# Designing a minibinder against a Rieske domain-containing protein

The binder covers a patch made of a proline-rich loop and neighbouring strands on a Rieske domain-containing protein from Leadbetterella byssophila. It is a helical minibinder of 92 residues and meets this surface mainly through helices 2 and 3.

Target sequence: MKKALIPLLALFLLSCEEGTLPDPSPGNPDALNLSLDLDHSEYSKLRTVGQSHLLVKEKIIVARIEGNNFKAVSGYCPSDGITPITYNSSNKTFSCSKDNITYDLDGKAKSGGNHLTAYKAWFVVNNSNGIVRIAEN

Starting binder: MSIAEERKAFRAEFKEKLDELKALIEELRDYLIPKHLKFYRERAAELQSAYDYLKTMSVKEYLDNRENLGMKLSDILKYVIGLREKRRRRNQ

Predicted starting complex, target first:
Amino acid sequence: MKKALIPLLALFLLSCEEGTLPDPSPGNPDALNLSLDLDHSEYSKLRTVGQSHLLVKEKIIVARIEGNNFKAVSGYCPSDGITPITYNSSNKTFSCSKDNITYDLDGKAKSGGNHLTAYKAWFVVNNSNGIVRIAEN
Amino acid sequence: MSIAEERKAFRAEFKEKLDELKALIEELRDYLIPKHLKFYRERAAELQSAYDYLKTMSVKEYLDNRENLGMKLSDILKYVIGLREKRRRRNQ
């Protein structure tokens, strides 16, 4: 079947801002599927662009890059599993101070070393501060 | 179609699908384990909150979010329809 309209619509989806990219498996309750209600005080840092929040239990760091664009990667240095990863808003990178390694927003090490795991993160608008959803890639 | 007309149509279709999702979750409430029932009810509540905001969000917010919201609702609904089909086959 010739479905030219669908390919054209998919091109528009590919040009959307990163913070709105969907997770194709949001209906699977057994996959990693976190919901961060930004009205909850625990997540209040994520109301501000350039801020981040460390999910200690899940070992994930979540950063608000710009607007409603979020990125989420492993929250601890690969070398020791205990030193927190930090987000640097000035150059939009993550870093491990233990190993002096900088990572891009997809968790790729810039200078060598092990990469961080990257997660899908997306924003759901509401009448308040919104919700950030996080799932495995 | 104008942005205003498209937005009104999108909101109506979203509501129809959201009502269907809520009805299916409750239809399946005795089939789903409590953890999964809670999960789907929470997803529906999030989508209800987004639906309520569709009337008042800015044009920029609407354009930036309409496709993601529509796809998320459709994907969850598709998954829950699959669960109803799974229950139907088990009952055969």
């Amino acid at each position: 079947m010739k479905k030219a309209l669908i390919p054209l619509l998919a091109l528009f989806l590919l040009s959307c801002e990163e913070g709105t990219l969907p997770d194709p498996s949001p209906g699977n309750p057994d996959a990693l599927n976190l919901s961060l209600d930004l009205d909850h005080s625990e997540y209040s840092k994520l109301r501000t662009v350039g801020q981040s929040h460390l999910l200690v239990k899940e070992k994930i760091i979540v950063a608000r890059i710009e607007g409603n664009n979020f990125k989420a990667v492993s929250g601890y240095c690969p070398s020791d599993g205990i030193t927190p990863i930090t987000y640097n808003s000035s150059n939009k990178t993550f870093s491990c101070s233990k190993d002096n390694i900088t990572y891009d927003l997809d968790g790729k090490a810039k200078s060598g070393g092990n990469h961080l795991t990257a997660y899908k993160a997306w924003f759901v608008v509401n009448n308040s501060n919104g919700i950030v959803r996080i799932a495995e890639n | 179609m104008s942005i205003a007309e498209e937005r009104k149509a999108f909101r109506a279709e979203f509501k129809e699908k959201l009502d269907e999702l809520k009805a299916l979750i409750e239809e399946l409430r005795d089939y789903l384990i409590p953890k999964h029932l809670k999960f789907y009810r929470e997803r529906a509540a999030e989508l209800q909150s987004a639906y309520d905001y569709l009337k008042t969000m800015s044009v920029k917010e609407y354009l930036d979010n309409r496709e993601n919201l529509g796809m998320k609702l459709s994907d969850i609904l598709k998954y829950v329809i699959g669960l109803r089909e799974k229950r139907r086959r088990r009952n055969q």

The structures and binding effects described here may be plausible, but all are computed and none is measured. Each variant is built on the current lead, the best design so far, and compared with it. Substitutions are always in the binder.

## 1. R43M and Y53Q

On helix 2, R43 lies against the target's like-charged R133, and Y53 rests on target V125, N126 and N127. Computed binding goes down sharply. No reliable pose emerges, so new contacts are unknown. Losing the broad tyrosine ring may matter, but the two effects cannot be separated.

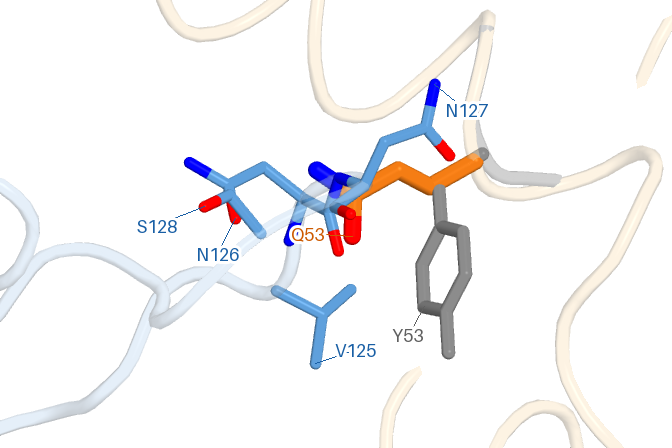
Y53Q laid onto the earlier pose near target V125, N126 and N127, with the old side chain gray, the new one orange and target residues blue. Dashes in these pictures mark polar contacts in a single prediction; only those that persist from model to model count as bonds in the text.

## 2. F39Y and M57R

F39, on helix 2, nestles against target G27, N28, P29 and N33, while the loop residue M57 touches target V125. With both replaced, computed binding goes down, and the complex is too uncertain to read. Each substitution brings a polar group to a nonpolar side chain's site, which may be costly.

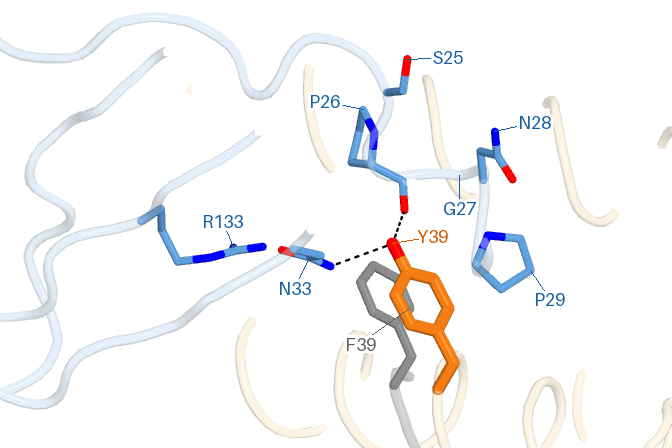
F39Y beside target G27, N28, P29 and N33.

## 3. H36S and M71P

H36, on helix 2, touches target P29 and hydrogen-bonds to D30; M71, on helix 3, has no lasting target contact. The result is a large drop in computed binding, with no dependable pose. Serine may be too short to replace histidine, and proline may disrupt the helix.

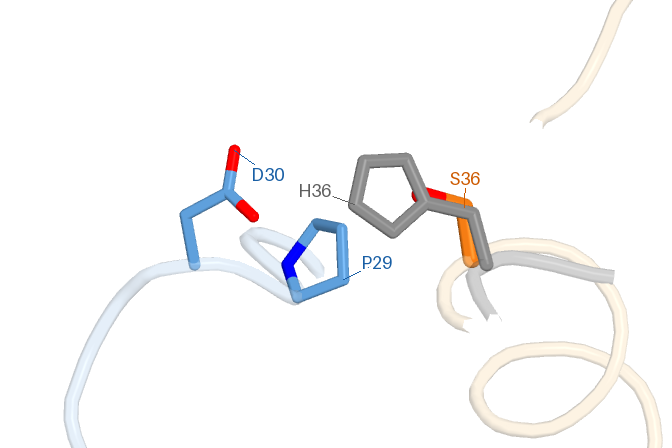
H36S laid onto the earlier pose near target P29 and D30.

## 4. A50D and K72E

A50, on helix 2, only grazes target V124 and V125. K72, on helix 3, touches V124 and sits near the positive R133. Computed binding goes up, and this variant becomes the current lead.

In a shifted pose, both new carboxylates form salt bridges with target R133. D50 also hydrogen-bonds to target N126, while E72 lies against W122 and hydrogen-bonds to it. Replacing repulsion with attraction is a plausible reason, though this pair alone cannot show which substitution helps.

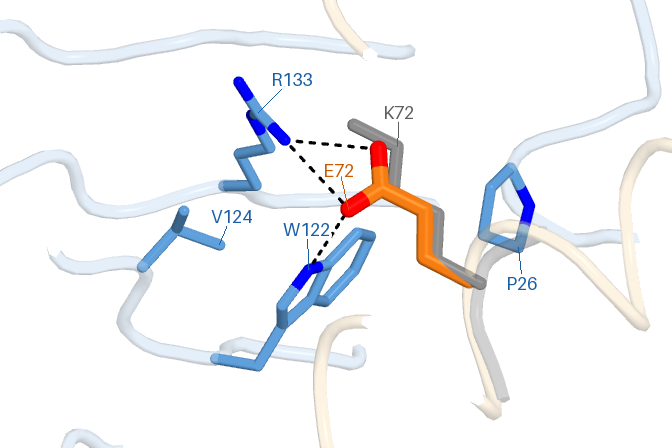
K72E near target W122, V124 and R133, with the old binder laid onto the new pose.

## 5. Y40F and L83I

Y40, on helix 2, rests on target G27 and P29 and hydrogen-bonds to the G27 backbone. L83, on helix 3, makes no steady target contact. Here computed binding goes down. The pose moves, F40 keeps only P29, and I83 stays unengaged. The missing hydroxyl is the likelier cause.

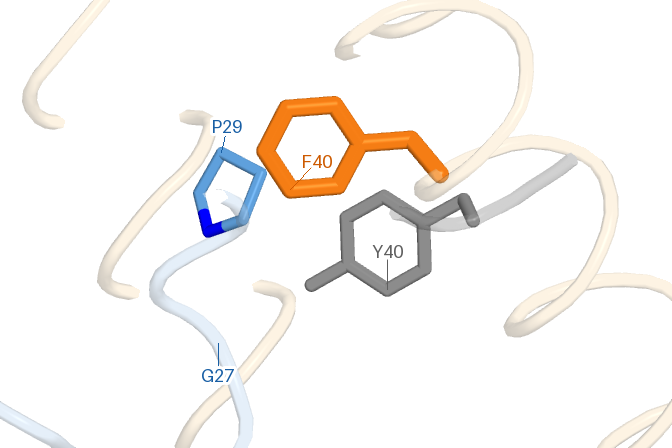
Y40F beside target G27 and P29.

## 6. M71I and E72R

M71 has no persistent target partner, whereas E72 engages target W122 and R133. These substitutions send computed binding down. In an altered pose, I71 makes no steady contact, and R72 touches W122 without the hydrogen bond or salt bridge. A positive charge probably suits the neighbourhood of R133 poorly.

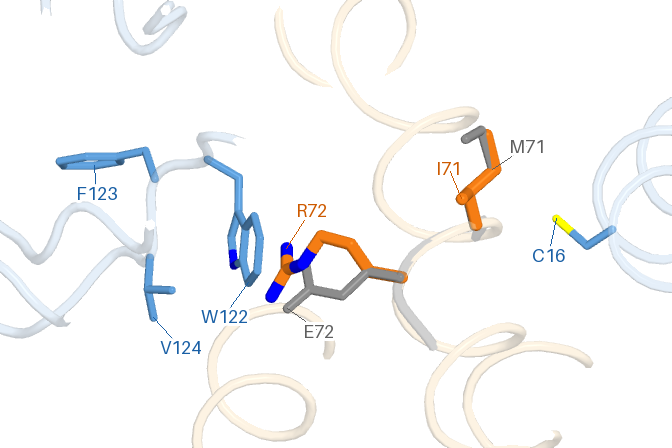
E72R and M71I near target W122, F123 and V124, with the old binder laid onto the new pose.

## 7. E72S and I76A

Both side chains on helix 3 are shortened: E72, which pairs with target W122 and R133, and I76, which lies on target P26 and G27. Computed binding falls steeply, and no pose can be trusted. The helix presumably loses its hold on strand and loop together.

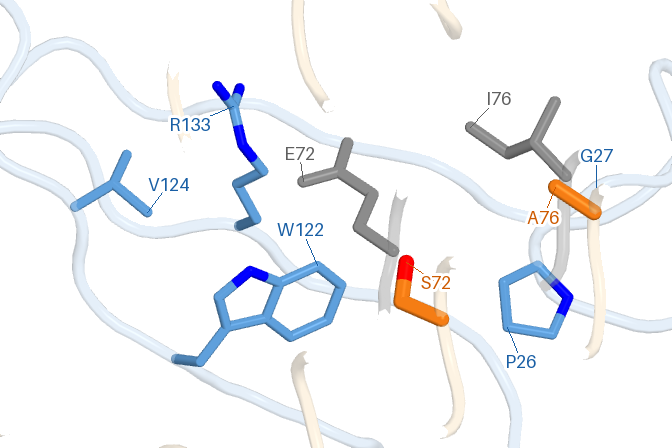
E72S and I76A near target P26, G27, W122 and R133.

## 8. F39N

The F39 ring spans target G27, N28, P29 and N33. With asparagine there, computed binding goes down. The binder shifts, and N39 reaches only P29. A small amide probably cannot replace the flat, nonpolar face that phenylalanine presents to the loop.

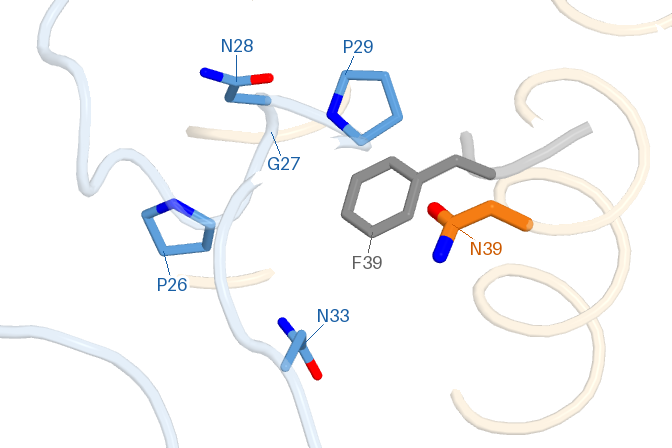
F39N beside target G27, N28, P29 and N33.

## 9. E46R and L83I

E46, on helix 2, hydrogen-bonds to target S35, and L83 has no regular target contact. Computed binding goes down for this pair. R46 settles on target I131, I83 remains free, and the shifted binder loses the bonds from S49 and D50 to target N126 and the D50 salt bridge. Extra positive charge near target R133 may be responsible.

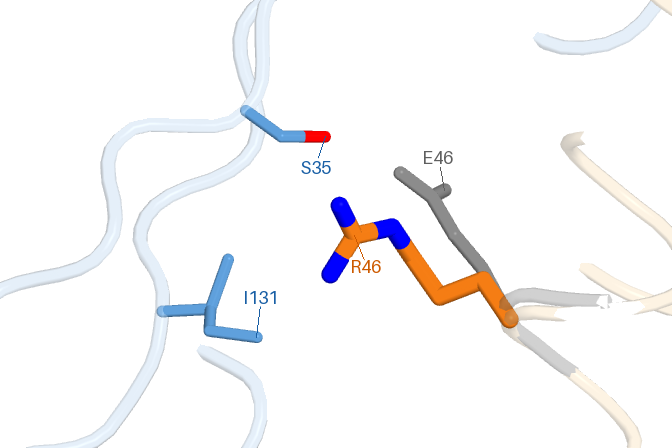
E46R near target S35 and I131, with the old binder laid onto the new pose.

## 10. S49G

S49, on helix 2, hydrogen-bonds to target N126. Removing its side chain takes computed binding down. G49 holds no steady contact, and binder E46 trades its bond to target S35 for a salt bridge with R133. The cost could come from the lost hydroxyl or from glycine's tendency to loosen helices.

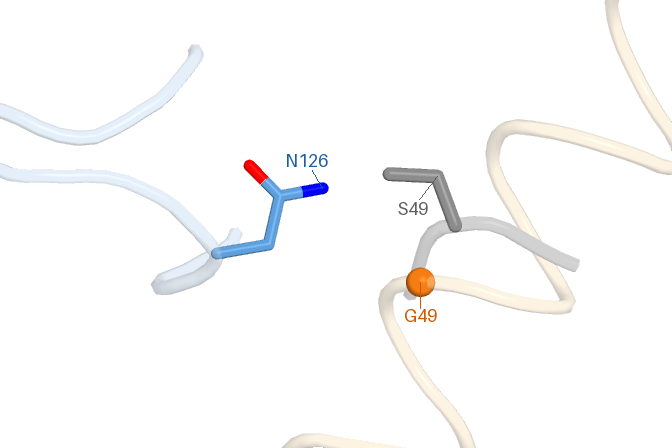
S49G beside target N126.

## 11. Y40T

Y40 covers target G27 and P29 and bonds to the G27 backbone. Threonine brings computed binding far down and leaves the pose unresolved. Although it keeps a hydroxyl, it is probably too short to reach the loop. Together with Y40F, this suggests that both ring and hydroxyl matter.

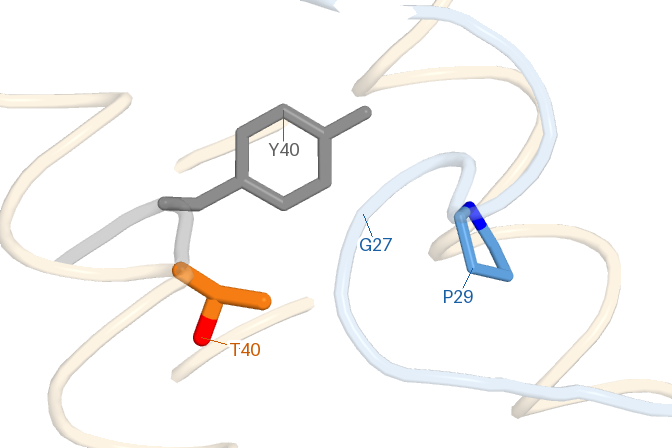
Y40T beside target G27 and P29.

## 12. Y79R and R89L

On helix 3, Y79 lies along target G27, N28 and P29 and hydrogen-bonds to N28; R89 has no stable target contact. Computed binding goes down. R79 gains a salt bridge to target D23 and a bond to the G27 backbone, but loses P29 and the N28 hydrogen bond. L89 stays unengaged. An exposed salt bridge may be poor compensation for an aromatic ring.

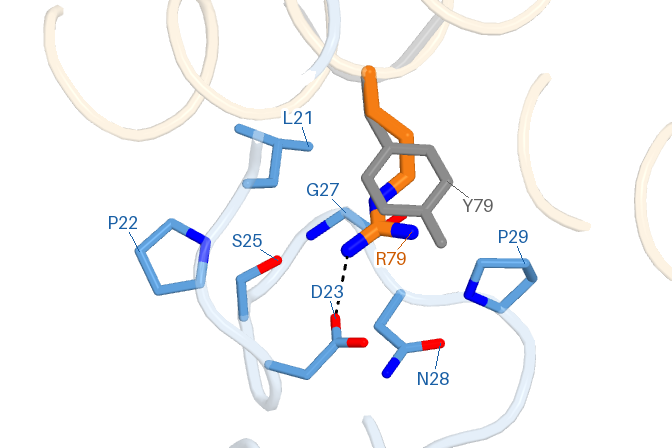
Y79R near target D23, G27, N28 and P29, with the old binder laid onto the new pose.

## 13. N65S and D75E

On helix 3, N65 touches target V124 and V125 and bonds to the V125 backbone, while D75 rests on target P26. Computed binding goes up, so both substitutions join the current lead.

S65 keeps the backbone bond, E75 stays on P26, and binder M71 now meets target W122. The smaller serine may let the helix seat better, and glutamate favors helices more than aspartate does, but neither is tested alone.

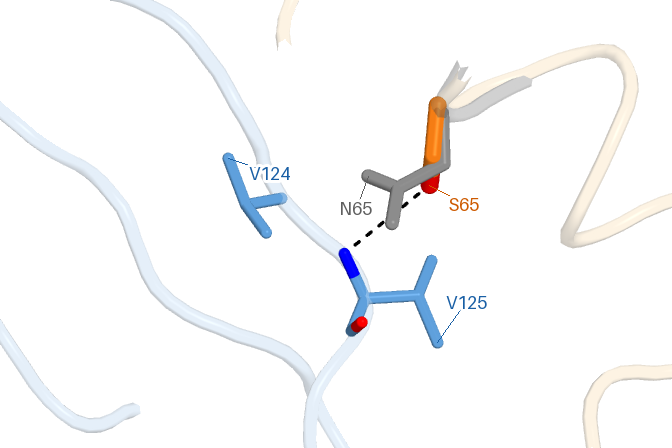
N65S near target V124 and V125, with the old binder laid onto the new pose.

## 14. F39Q

F39 still sits against target G27, N28, P29 and N33. Glutamine drives computed binding down by a wide margin. The pose changes, and Q39 offers only a hydrogen bond to the P29 backbone. As with asparagine, a polar amide seems a poor replacement for the ring.

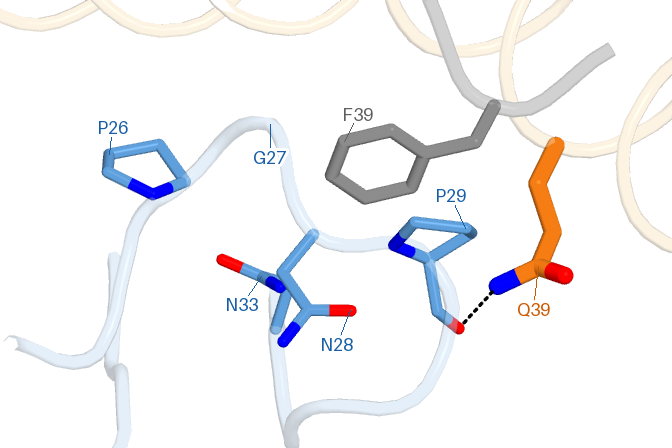
F39Q beside target G27, N28, P29 and N33.

## 15. Y53Q and E72S

Y53 covers target V125, N126 and N127, and E72 holds target W122 and R133. Computed binding goes down heavily. Q53 merely brushes V125 and N126, S72 has no lasting contact, and the displaced binder loses its bond from S65 to the V125 backbone. Two anchors appear to go at once, in unknown shares.

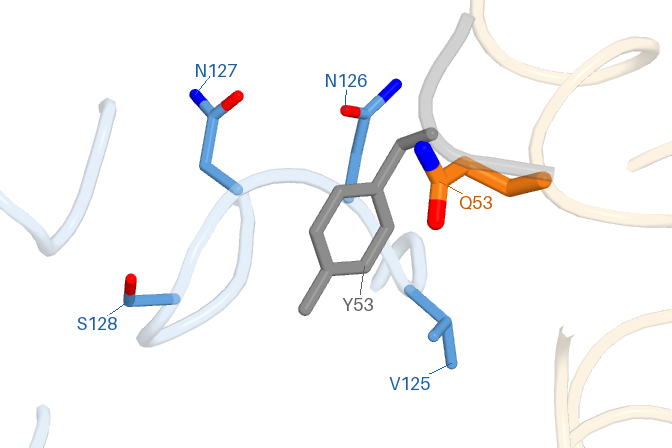
Y53Q beside target V125, N126 and N127.

## 16. M1R and E75L

M1, at the binder's N-terminus, touches target L5, and E75 rests on target P26. Computed binding is essentially unchanged, and the current lead stays. R1 has no steady contact, while L75 touches target P24 as well as P26. Position 75 may not need a charge, though opposing effects could cancel.

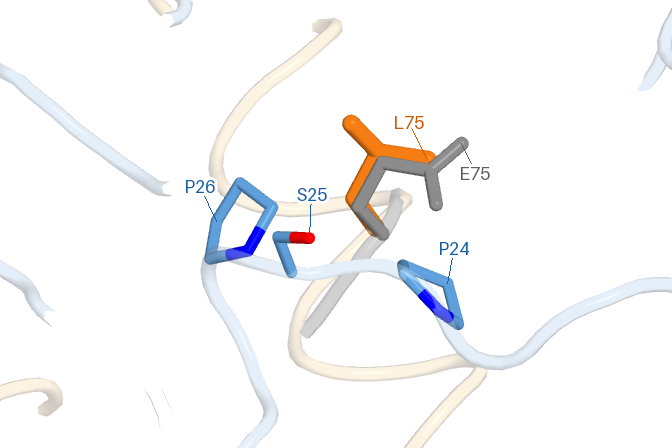
E75L beside target P24, S25 and P26.

## 17. D50A

D50 touches target V124, hydrogen-bonds to N126 and forms a salt bridge with R133. On restoring the original alanine, computed binding goes up greatly, making this the current lead.

A50 only skims V124 and V125. The pose shifts, and binder R43 now bonds to the backbone of target N33 and lies against R133. The contacts do not fully explain the gain; perhaps aspartate cost more in shed water or crowding than its bonds repaid. In hindsight, K72E probably drove the gain in variant 4.

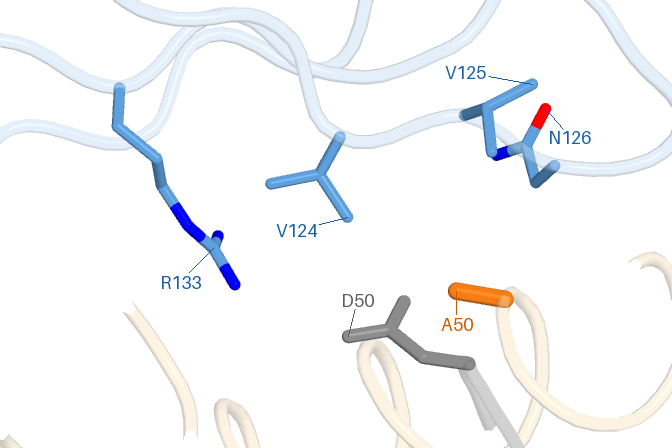
D50A near target V124, V125, N126 and R133.

## 18. K55E

K55, on helix 2, has no sustained contact with the target. Reversing its charge leaves computed binding about level, and the substitution is not kept. E55 finds no partner either, as expected for a position away from the interface.

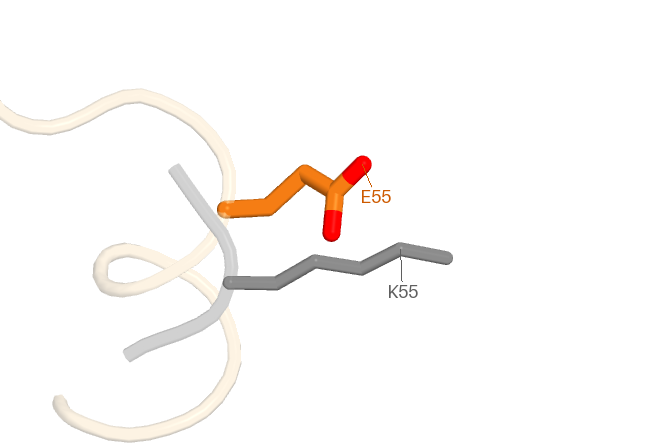
K55E, with no target residue close enough to be drawn.

## 19. F39W and R43Q

F39 now touches target P29 and N33, while R43 bonds to the N33 backbone and lies against target R133. Computed binding goes down markedly. W39 adds a contact with G27 and Q43 hydrogen-bonds to R133, but the pose shifts and binder E46 loses its salt bridge with R133. The larger ring may displace the helix, or the arginine's backbone bond may be missed.

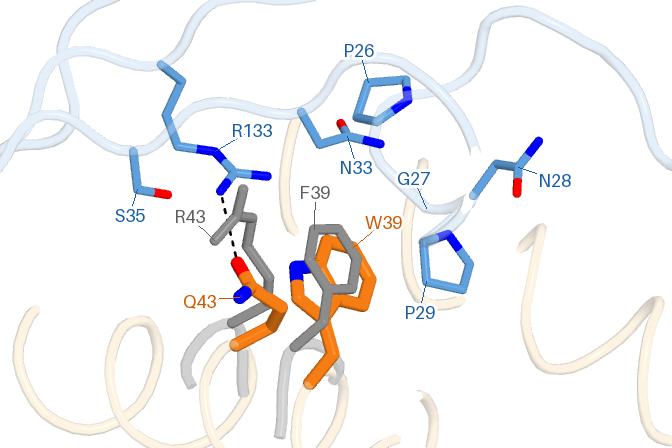
F39W and R43Q near target G27, P29, N33 and R133.

## What this target wants from a binder

The best design overall is variant 17, which carries N65S, K72E and D75E relative to the start. Its computed binding is far above the starting design's, and its interface is modelled with confidence.

Final binder: MSIAEERKAFRAEFKEKLDELKALIEELRDYLIPKHLKFYRERAAELQSAYDYLKTMSVKEYLDSRENLGMELSEILKYVIGLREKRRRRNQ

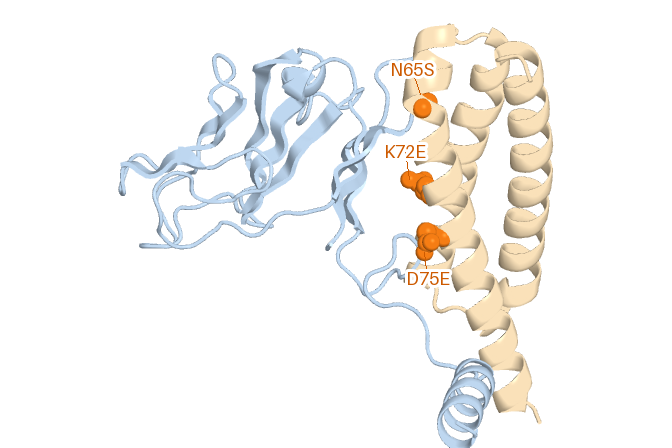
The final complex, with the target pale blue, the binder pale orange and side chains that differ from the start as orange spheres.

Along the target loop from L21 to D30, the predictions favor rings on the binder. Phenylalanine at 39 outperforms every variant that replaces it, and position 40 seems to need tyrosine's ring and hydroxyl to reach G27 and P29. H36, I76 and Y79 also line this loop, although they are only tested in pairs.

On the strands, the predictions favor acidic side chains at binder positions 72 and 46, which both pair with target R133; E72 also engages W122. R43 is best retained despite the like charge, since both variants that replace it fare much worse, albeit with a second substitution. Near target V124 to N127, the favored arrangement is a small alanine at 50, tyrosine at 53 and serines at 49 and 65. Positions 55 and 75 look more tolerant.

The predictions argue against amides at 39, positive charge at 46 or 72, and glycine or proline within the helices. They also argue against aspartate at 50, where a hydrogen bond and a salt bridge are worth less than a plain alanine.